The binder covers a largely helical surface of Ram2, the alpha subunit shared by protein farnesyltransferase and geranylgeranyltransferase type I in Saccharomyces cerevisiae. The site runs from an acidic stretch, across a hydrophobic patch edged by a lysine and an arginine, to a helix presenting histidine and tyrosine rings.

Target sequence: MEEYDYSDVKPLPIETDLQDELCRIMYTEDYKRLMGLARALISLNELSPRALQLTAEIIDVAPAFYTIWNYRFNIVRHMMSESEDTVLYLNKELDWLDEVTLNNPKNYQIWSYRQSLLKLHPSPSFKRELPILKLMIDDDSKNYHVWSYRKWCCLFFSDFQHELAYASDLIETDIYNNSAWTHRMFYWVNAKDVISKVELADELQFIMDKIQLVPQNISPWTYLRGFQELFHDRLQWDSKVVDFATTFIGDVLSLPIGSPEDLPEIESSYALEFLAYHWGADPCTRDNAVKAYSLLAIKYDPIRKNLWHHKINNLN

Starting nanobody: QVQLVESGGGMVQPGGSLRLSCAASGFIFKIWAMAWVRRAPGKGPEWVSTIRSEGSSTYYADSVKGRFTISRDNAKNTLYLQMNSLKPEDTALYYCARDVTTPYYALGTEFDRWGQGTQVTVSS

In silico complex, binder last:
Amino acid sequence: MEEYDYSDVKPLPIETDLQDELCRIMYTEDYKRLMGLARALISLNELSPRALQLTAEIIDVAPAFYTIWNYRFNIVRHMMSESEDTVLYLNKELDWLDEVTLNNPKNYQIWSYRQSLLKLHPSPSFKRELPILKLMIDDDSKNYHVWSYRKWCCLFFSDFQHELAYASDLIETDIYNNSAWTHRMFYWVNAKDVISKVELADELQFIMDKIQLVPQNISPWTYLRGFQELFHDRLQWDSKVVDFATTFIGDVLSLPIGSPEDLPEIESSYALEFLAYHWGADPCTRDNAVKAYSLLAIKYDPIRKNLWHHKINNLN
Amino acid sequence: QVQLVESGGGMVQPGGSLRLSCAASGFIFKIWAMAWVRRAPGKGPEWVSTIRSEGSSTYYADSVKGRFTISRDNAKNTLYLQMNSLKPEDTALYYCARDVTTPYYALGTEFDRWGQGTQVTVSS
């Protein structure tokens, strides 16, 4: 750790009104000193090793302070331009940022700064990003900022080569992980101009296999509906997905609608919802859709009964 | 500051053993695959071994399989190479390197950080 001399720098104080002065009594003397020095060095536009270290100290105690991140970026850009090895310099900055990321997993400014570093980097590498991304997703598999950054990397590098396998691995680990299902859809939307019939058949089989394992999991049903809307040739899938979804509701559609006590249990209320949506799109099957929504309202998802009644009304 | 510092090299007779260590600092050691790479006199770098971040997956060049064992201690940020049944052709400068290897990419093909190396000399 390097220690720098700031004795030539006059810290600049915060100008506040009287109400803000009460808030300032909560600050430590060390915090006041760091911020005063930062304001002074920013006003001087000093882009130096001591200024770089100062920004690291401030980020350690105040990682959400946008101005310090911007100042650090300016220092890094200046110092890298004077470096004999620009790649090594920026890779050292990325290593430092990994440490900050570990200590601040919810801070979105870290990922914005990381994008800026990769855009500046003369030889950026998606492979080099994967260790920190894995760590952060392993820690919180639903961290929106980390997933957003990974998607940005895929687009920035034009590299989707392993994203389907990665999403599959996460779904095997936790079949309920909606972020992994969403990333799988991101792959199919962005990675290919043309999706083959074999790929579509394999994807349908993957979805059906995962539904079969846990029929009452909303994520693969939502994914199936979305995938069907975007990529499906209806003539090739419609009967297969209807037949498949029907296996999870037994014969409830052939029963008279009575009281909830007279209706059997089913394996998946989401299968019934999927079928209702499918049948509601065709006037020839509208009566089936009305009955499916009625069953959802009465027994299989009564918490959302107003939604189901609304859907029935829109069909008539 | 990122540092990789190797130690444990020296002179040994053929059939002898050495244990190399690499102390890592300035980065999150436990999330990176690590490798040993060697450079014999007058030759280019040769990949020796890689260990994944979790420590359970290890890979070796054919020339060292069965004789060398790579390991790591993530609590101490240290990489190791146990070298047994040493041969004169193992004489080289041995480097600790950070391997940009994931389950989805080819092993031992890309390294982004290097130590200064430790000399291993095998001669009678």

Numbering is sequential along each chain and follows no antibody scheme. All structures and effects on binding are computed estimates, untested by experiment. Each mutant is built on the incumbent, the best design so far, and compared with it.

## Val100 to Arg

Val100, in the binder's CDR3, rests against the target's Lys127. With Arg here, the model reports greatly impaired binding, so Val stays. The mutant has no reliable placement from which to read contacts, but a long cation beside Lys127 probably brings both crowding and repulsion.

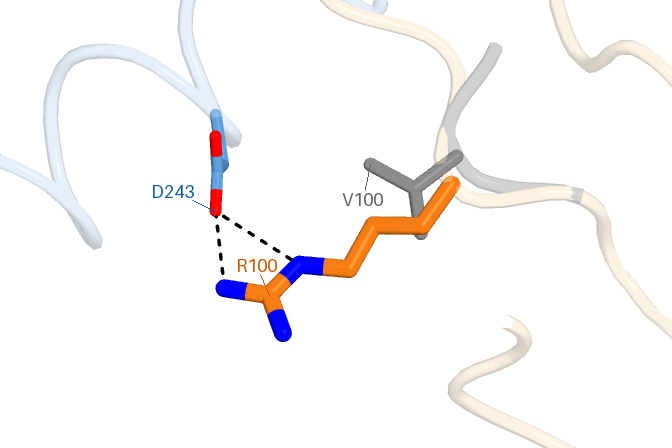
Val100 to Arg, with the old binder laid onto the new pose, showing the old side chain in gray, the new in orange and the target's Asp243 in blue. Here and below, any dashes link polar atoms that lie close in one sampled model; the text goes by what most predictions agree on, which may be fewer bonds.

## Ile28 to Lys

In CDR1, Ile28 lies against the target's Asp98, Glu99 and Leu102. After mutation to Lys, the interface is predicted to be far less stable, and the incumbent stands. No convincing complex emerges. Despite the two acids, this spot seems to call for a nonpolar group that fits against Leu102 and the acids' carbon stems.

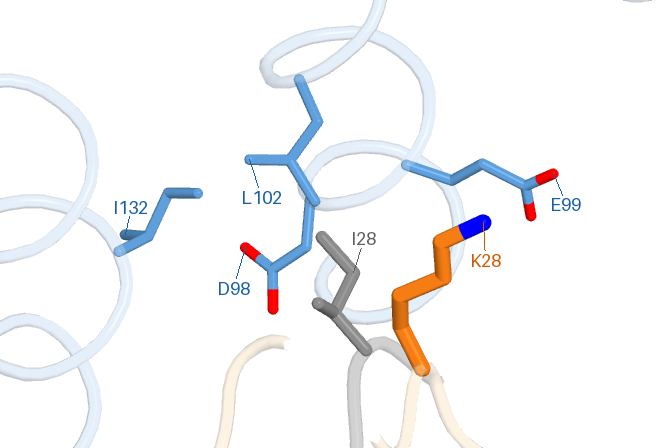
Ile28 to Lys, with the target's Asp98, Glu99, Leu102 and Ile132.

## Asp112 to Asn

Asp112 of CDR3 forms a salt bridge with the target's Arg128. If it becomes Asn, the incumbent is expected to remain much the better binder, so Asp is retained. The mutant's position on the target is uncertain. Since Asn keeps roughly the same shape and drops the charge, the ion pair is probably what matters.

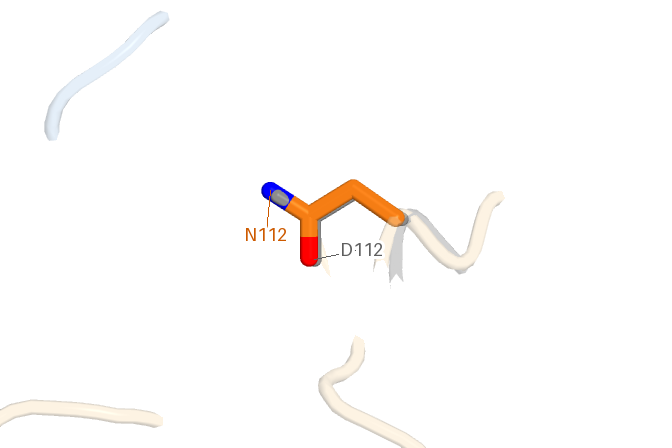
Asp112 to Asn, with the old binder laid onto the new pose and no target residue near enough to draw.

## Ile28 to Leu

Leu moves the branch point of the binder's Ile28, which touches the target's Asp98, Glu99 and Leu102. The binder bearing it is predicted to stick better than the incumbent, and takes its place.

Leu28 meets the same residues, so the contacts alone do not explain the gain; its shape may simply fit more comfortably. Elsewhere, the binder's Val2 leaves the target's Asp95, and its Tyr104 loses a hydrogen bond to the target's Asp169.

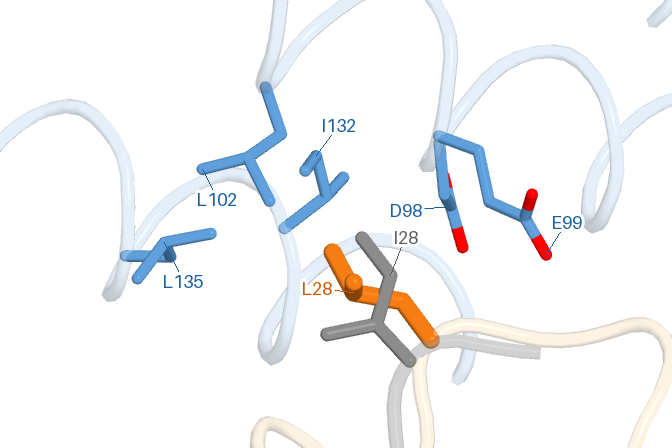
Ile28 to Leu, with the target's Asp98, Glu99, Leu102, Ile132 and Leu135.

## Trp32 to Arg and Val100 to Gln

Trp32 in CDR1 lies on the target's Arg128 and Pro131, while the binder's Val100 now only grazes Lys127. Should they become Arg and Gln respectively, predicted recognition deteriorates sharply, so neither is kept. The model finds no dependable binding mode. An arginine facing the target's Arg128 is a plausible culprit, but the two effects cannot be separated here.

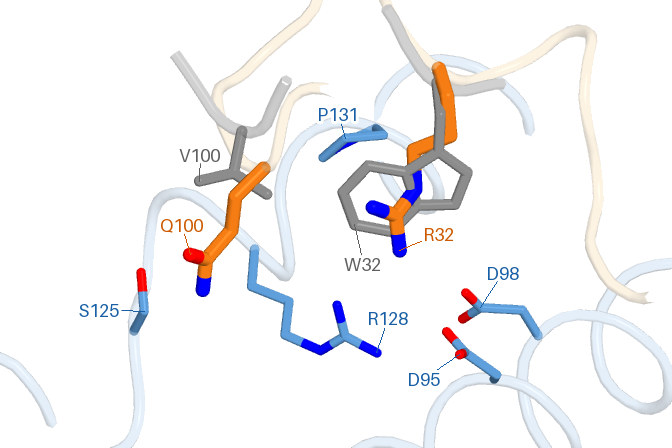
Trp32 to Arg and Val100 to Gln, with target residues including Ser125, Arg128 and Pro131.

## Trp32 to His

Here the binder's Trp32 changes alone, trading the indole that covers the target's Arg128 and Pro131 for an imidazole. Introduced into the incumbent, His produces a large loss in computed binding, and Trp stays. Again the docking is unresolved. A broad aromatic face suits both proline and arginine as partners, and His is probably too small and polar to supply one.

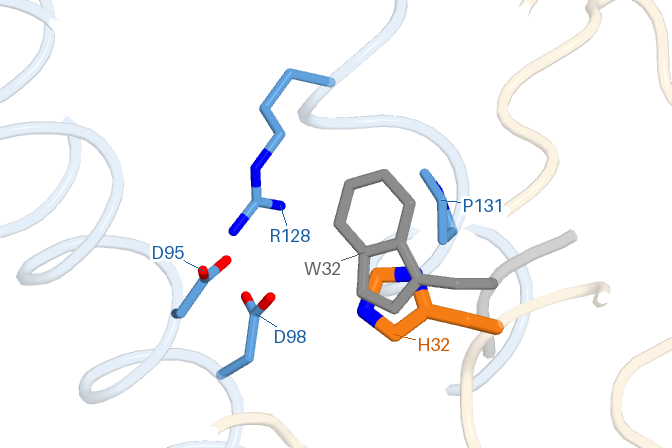
Trp32 to His, with the target's Asp95, Asp98, Arg128 and Pro131.

## Gly26 to Tyr and Arg113 to Leu

Gly26 in CDR1 skims the target's Asp95 and Glu99. Arg113 in CDR3 contacts the target's Leu88, hydrogen bonds to the Asn91 backbone and pairs with Asp95, while sitting near the like charge of Arg128. For Tyr26 with Leu113, the model reports greatly improved binding, and both are carried forward.

The new side chains make only light contact, Tyr26 with the target's Met1, Asp95 and Glu99, and Leu113 with Leu88. The binder's N terminus, however, engages: Gln1 makes a backbone hydrogen bond to the target's Lys92, and Gln3 leans on Lys92 and hydrogen bonds to Asp95. This rearrangement, or relief of repulsion near Arg128, may outweigh the lost salt bridge. Neither mutation can be credited alone.

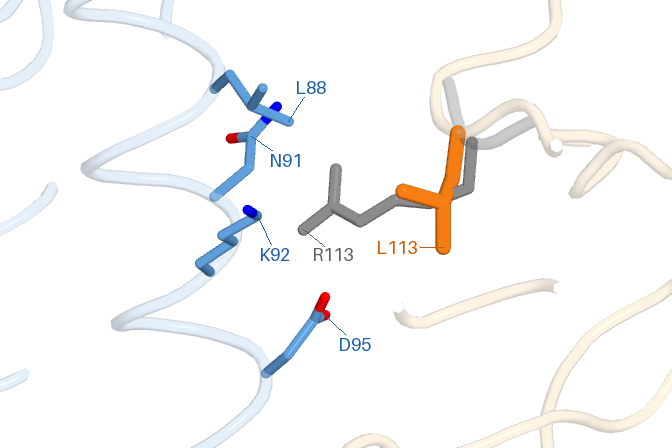
Arg113 to Leu, with the target's Leu88, Asn91, Lys92 and Asp95.

## Tyr105 to Ser

Tyr105 in CDR3 sits against the target's Lys127 and His162. With Ser in its place, the modelled interface is about as stable as before, and the incumbent is kept. Ser105 hardly reaches Lys127, while the binder's Thr102 shifts from the target's Leu130 to that lysine. The ring appears dispensable, perhaps because the loop adjusts.

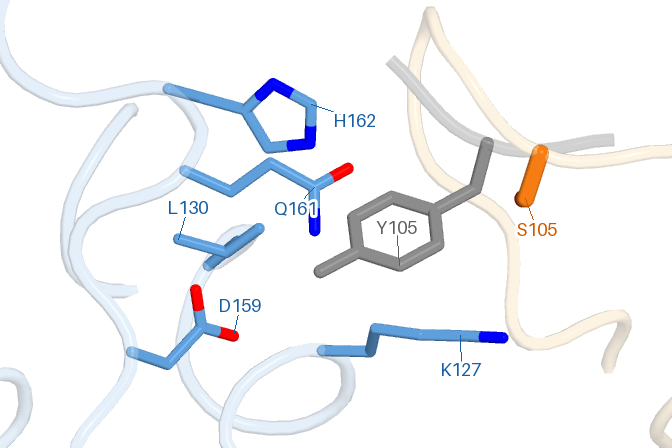
Tyr105 to Ser, with target residues including Lys127, Leu130 and His162.

## Lys30 to Val

Lys30 in CDR1 just brushes the target's Leu102. If it becomes Val, the incumbent is predicted to be the slightly better binder, so Lys remains. Val30 makes no lasting contact, although the binder's Gln1 gains a hydrogen bond to the target's Glu2 and its Tyr104 meets Ala165. These contacts offer no clear reason for the small decline.

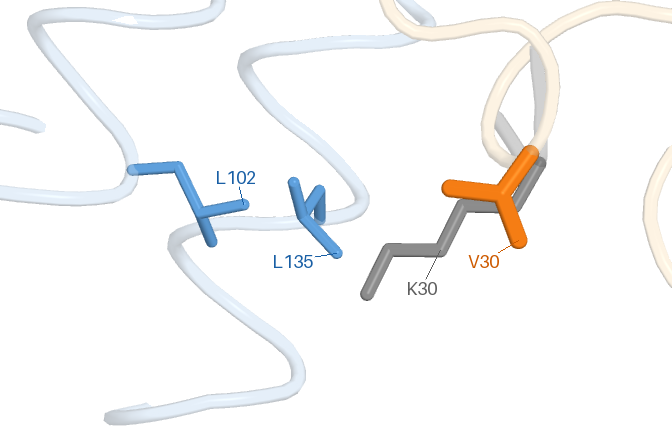
Lys30 to Val, with the target's Leu102 and Leu135.

## Tyr105 to Asp

An acid now replaces the binder's Tyr105 ring beside the target's Lys127 and His162. The binder bearing Asp is expected to hold about as well as the incumbent, which stays. Asp105 forms a salt bridge with Lys127, and the binder's Thr102 and Tyr104 pick up contacts with Lys127 and Ala165 respectively. These gains may only repay the lost ring packing and the cost of desolvating a charge.

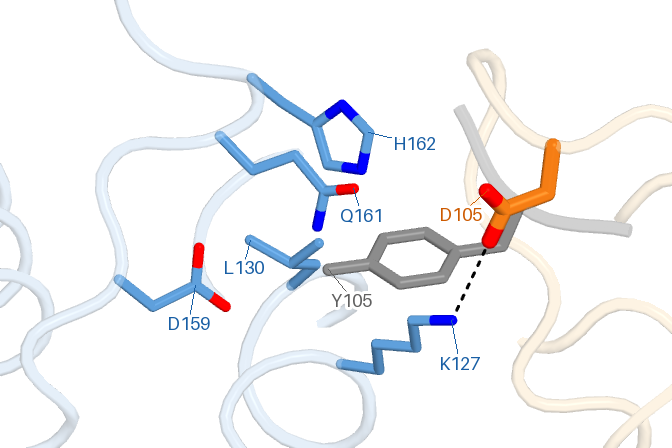
Tyr105 to Asp, with target residues including Lys127, Asp159 and His162.

## Tyr105 to His

His offers a smaller ring where the binder's Tyr105 meets the target's Lys127 and His162. Should this mutation be made, predicted recognition improves slightly, and the mutant becomes the incumbent. His105 keeps the same partners. It may fit between them a little more easily, though Ser and Asp suggest that the position asks for little.

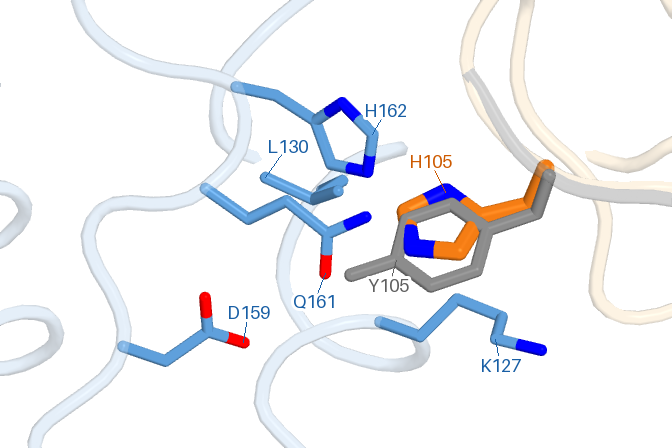
Tyr105 to His, with target residues including Lys127, Gln161 and His162.

## Thr102 to Ile and Tyr104 to Asn

In the incumbent's CDR3, Thr102 touches the target's Leu130, while Tyr104 lies against His162 and Tyr166 and again hydrogen bonds to Asp169. Introduced together, Ile102 and Asn104 produce a loss in computed binding, and both are dropped.

Ile102 only grazes His162, and Asn104 finds no steady partner. The binder's Pro103 takes over Leu130, while its Val100 and His105 come away from Lys127. The loop seems to reseat, and either mutation could contribute.

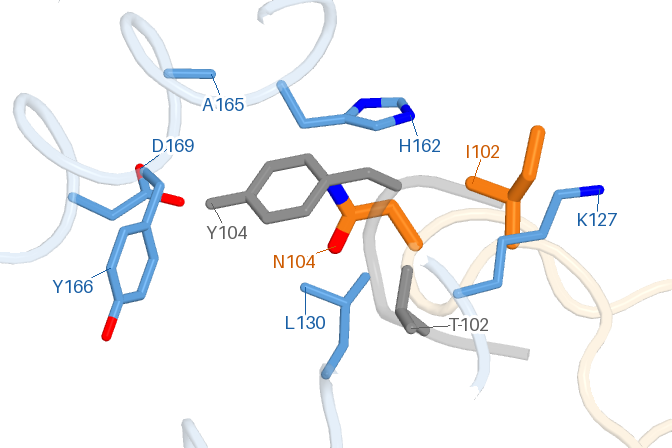
Thr102 to Ile and Tyr104 to Asn, with target residues including Leu130, His162, Tyr166 and Asp169.

## Tyr104 to Ser

This mutation alone removes the binder's Tyr104 ring from the target's His162, Tyr166 and Asp169. The model reports impaired binding, so Tyr is retained. Ser104 has no persistent contact. As before, the binder's Pro103 replaces Thr102 on Leu130, and Val100 and His105 release Lys127. The shared pattern suggests that Tyr104 positions the loop, and that losing it could account for the preceding result too.

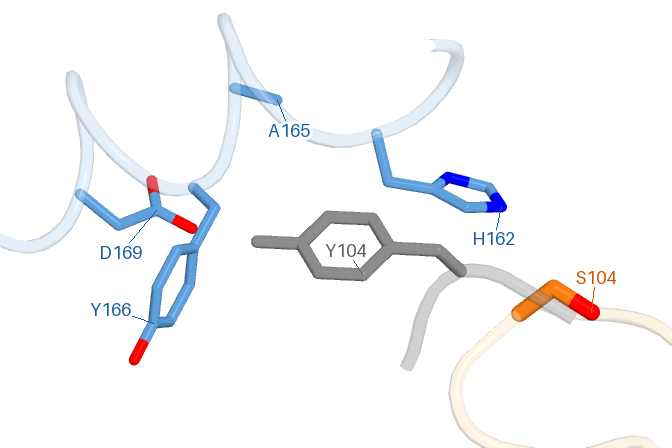
Tyr104 to Ser, with the target's His162, Ala165, Tyr166 and Asp169.

## Arg98 to His and His105 to Trp

Arg98 in CDR3 pairs with the target's Asp95, close to the like charge of Arg128, and the binder's His105 touches Lys127 and His162. With His98 and Trp105, the interface is predicted to be far less stable, and the incumbent holds. The mutant cannot be placed with confidence. Because position 105 accepts varied residues, the lost salt bridge is the likelier cause, though Trp may also be too bulky.

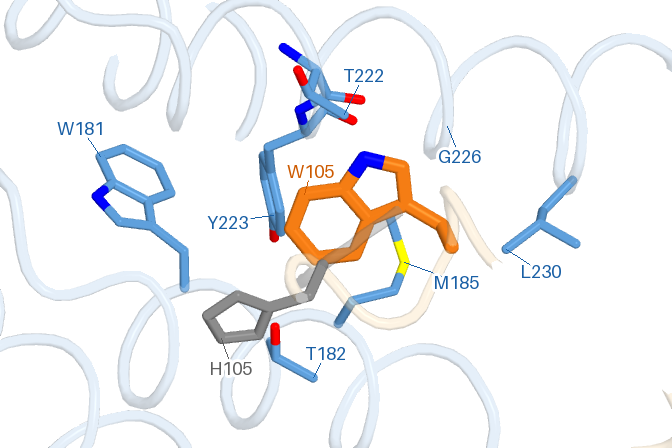
His105 to Trp, with the old binder laid onto the new pose and target residues including Trp181, Met185 and Tyr223.

## The best design and what the target favors

The top-ranked design carries Gly26 to Tyr, Ile28 to Leu, Tyr105 to His and Arg113 to Leu. It is predicted to bind far better than the start, with a confidently modelled interface.

Final sequence: QVQLVESGGGMVQPGGSLRLSCAASYFLFKIWAMAWVRRAPGKGPEWVSTIRSEGSSTYYADSVKGRFTISRDNAKNTLYLQMNSLKPEDTALYYCARDVTTPYHALGTEFDLWGQGTQVTVSS

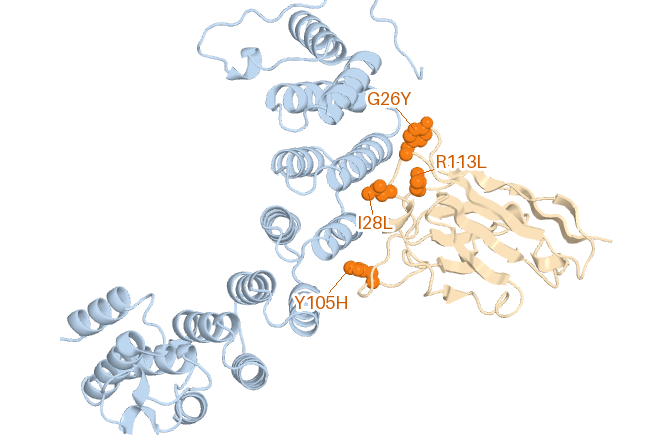
The final complex, with the target pale blue, the binder pale orange and the side chains that differ from the start as orange spheres.

In CDR1, the predictions favor an aliphatic residue at 28, preferably Leu, against the target's Leu102, and a broad aromatic at 32 over Arg128 and Pro131. The binder's Ile31, never varied, covers the target's Pro131, Ile132 and Leu135. Tyr26 and Leu113 are favored as a pair, with the binder's N terminus reaching Lys92 and Asp95.

In CDR3, they favor an acid at 112 for the target's Arg128, a compact Val at 100 by Lys127, Tyr at 104 against His162 and Tyr166, and probably Arg at 98 for Asp95. The binder's Glu110, also unvaried, pairs with Lys127. Position 105 is permissive, with a slight preference for His. The changes to avoid, on these predictions, are a positive charge at 28 or 100, a neutral residue in place of Asp112, and a smaller side chain at 32 or 104.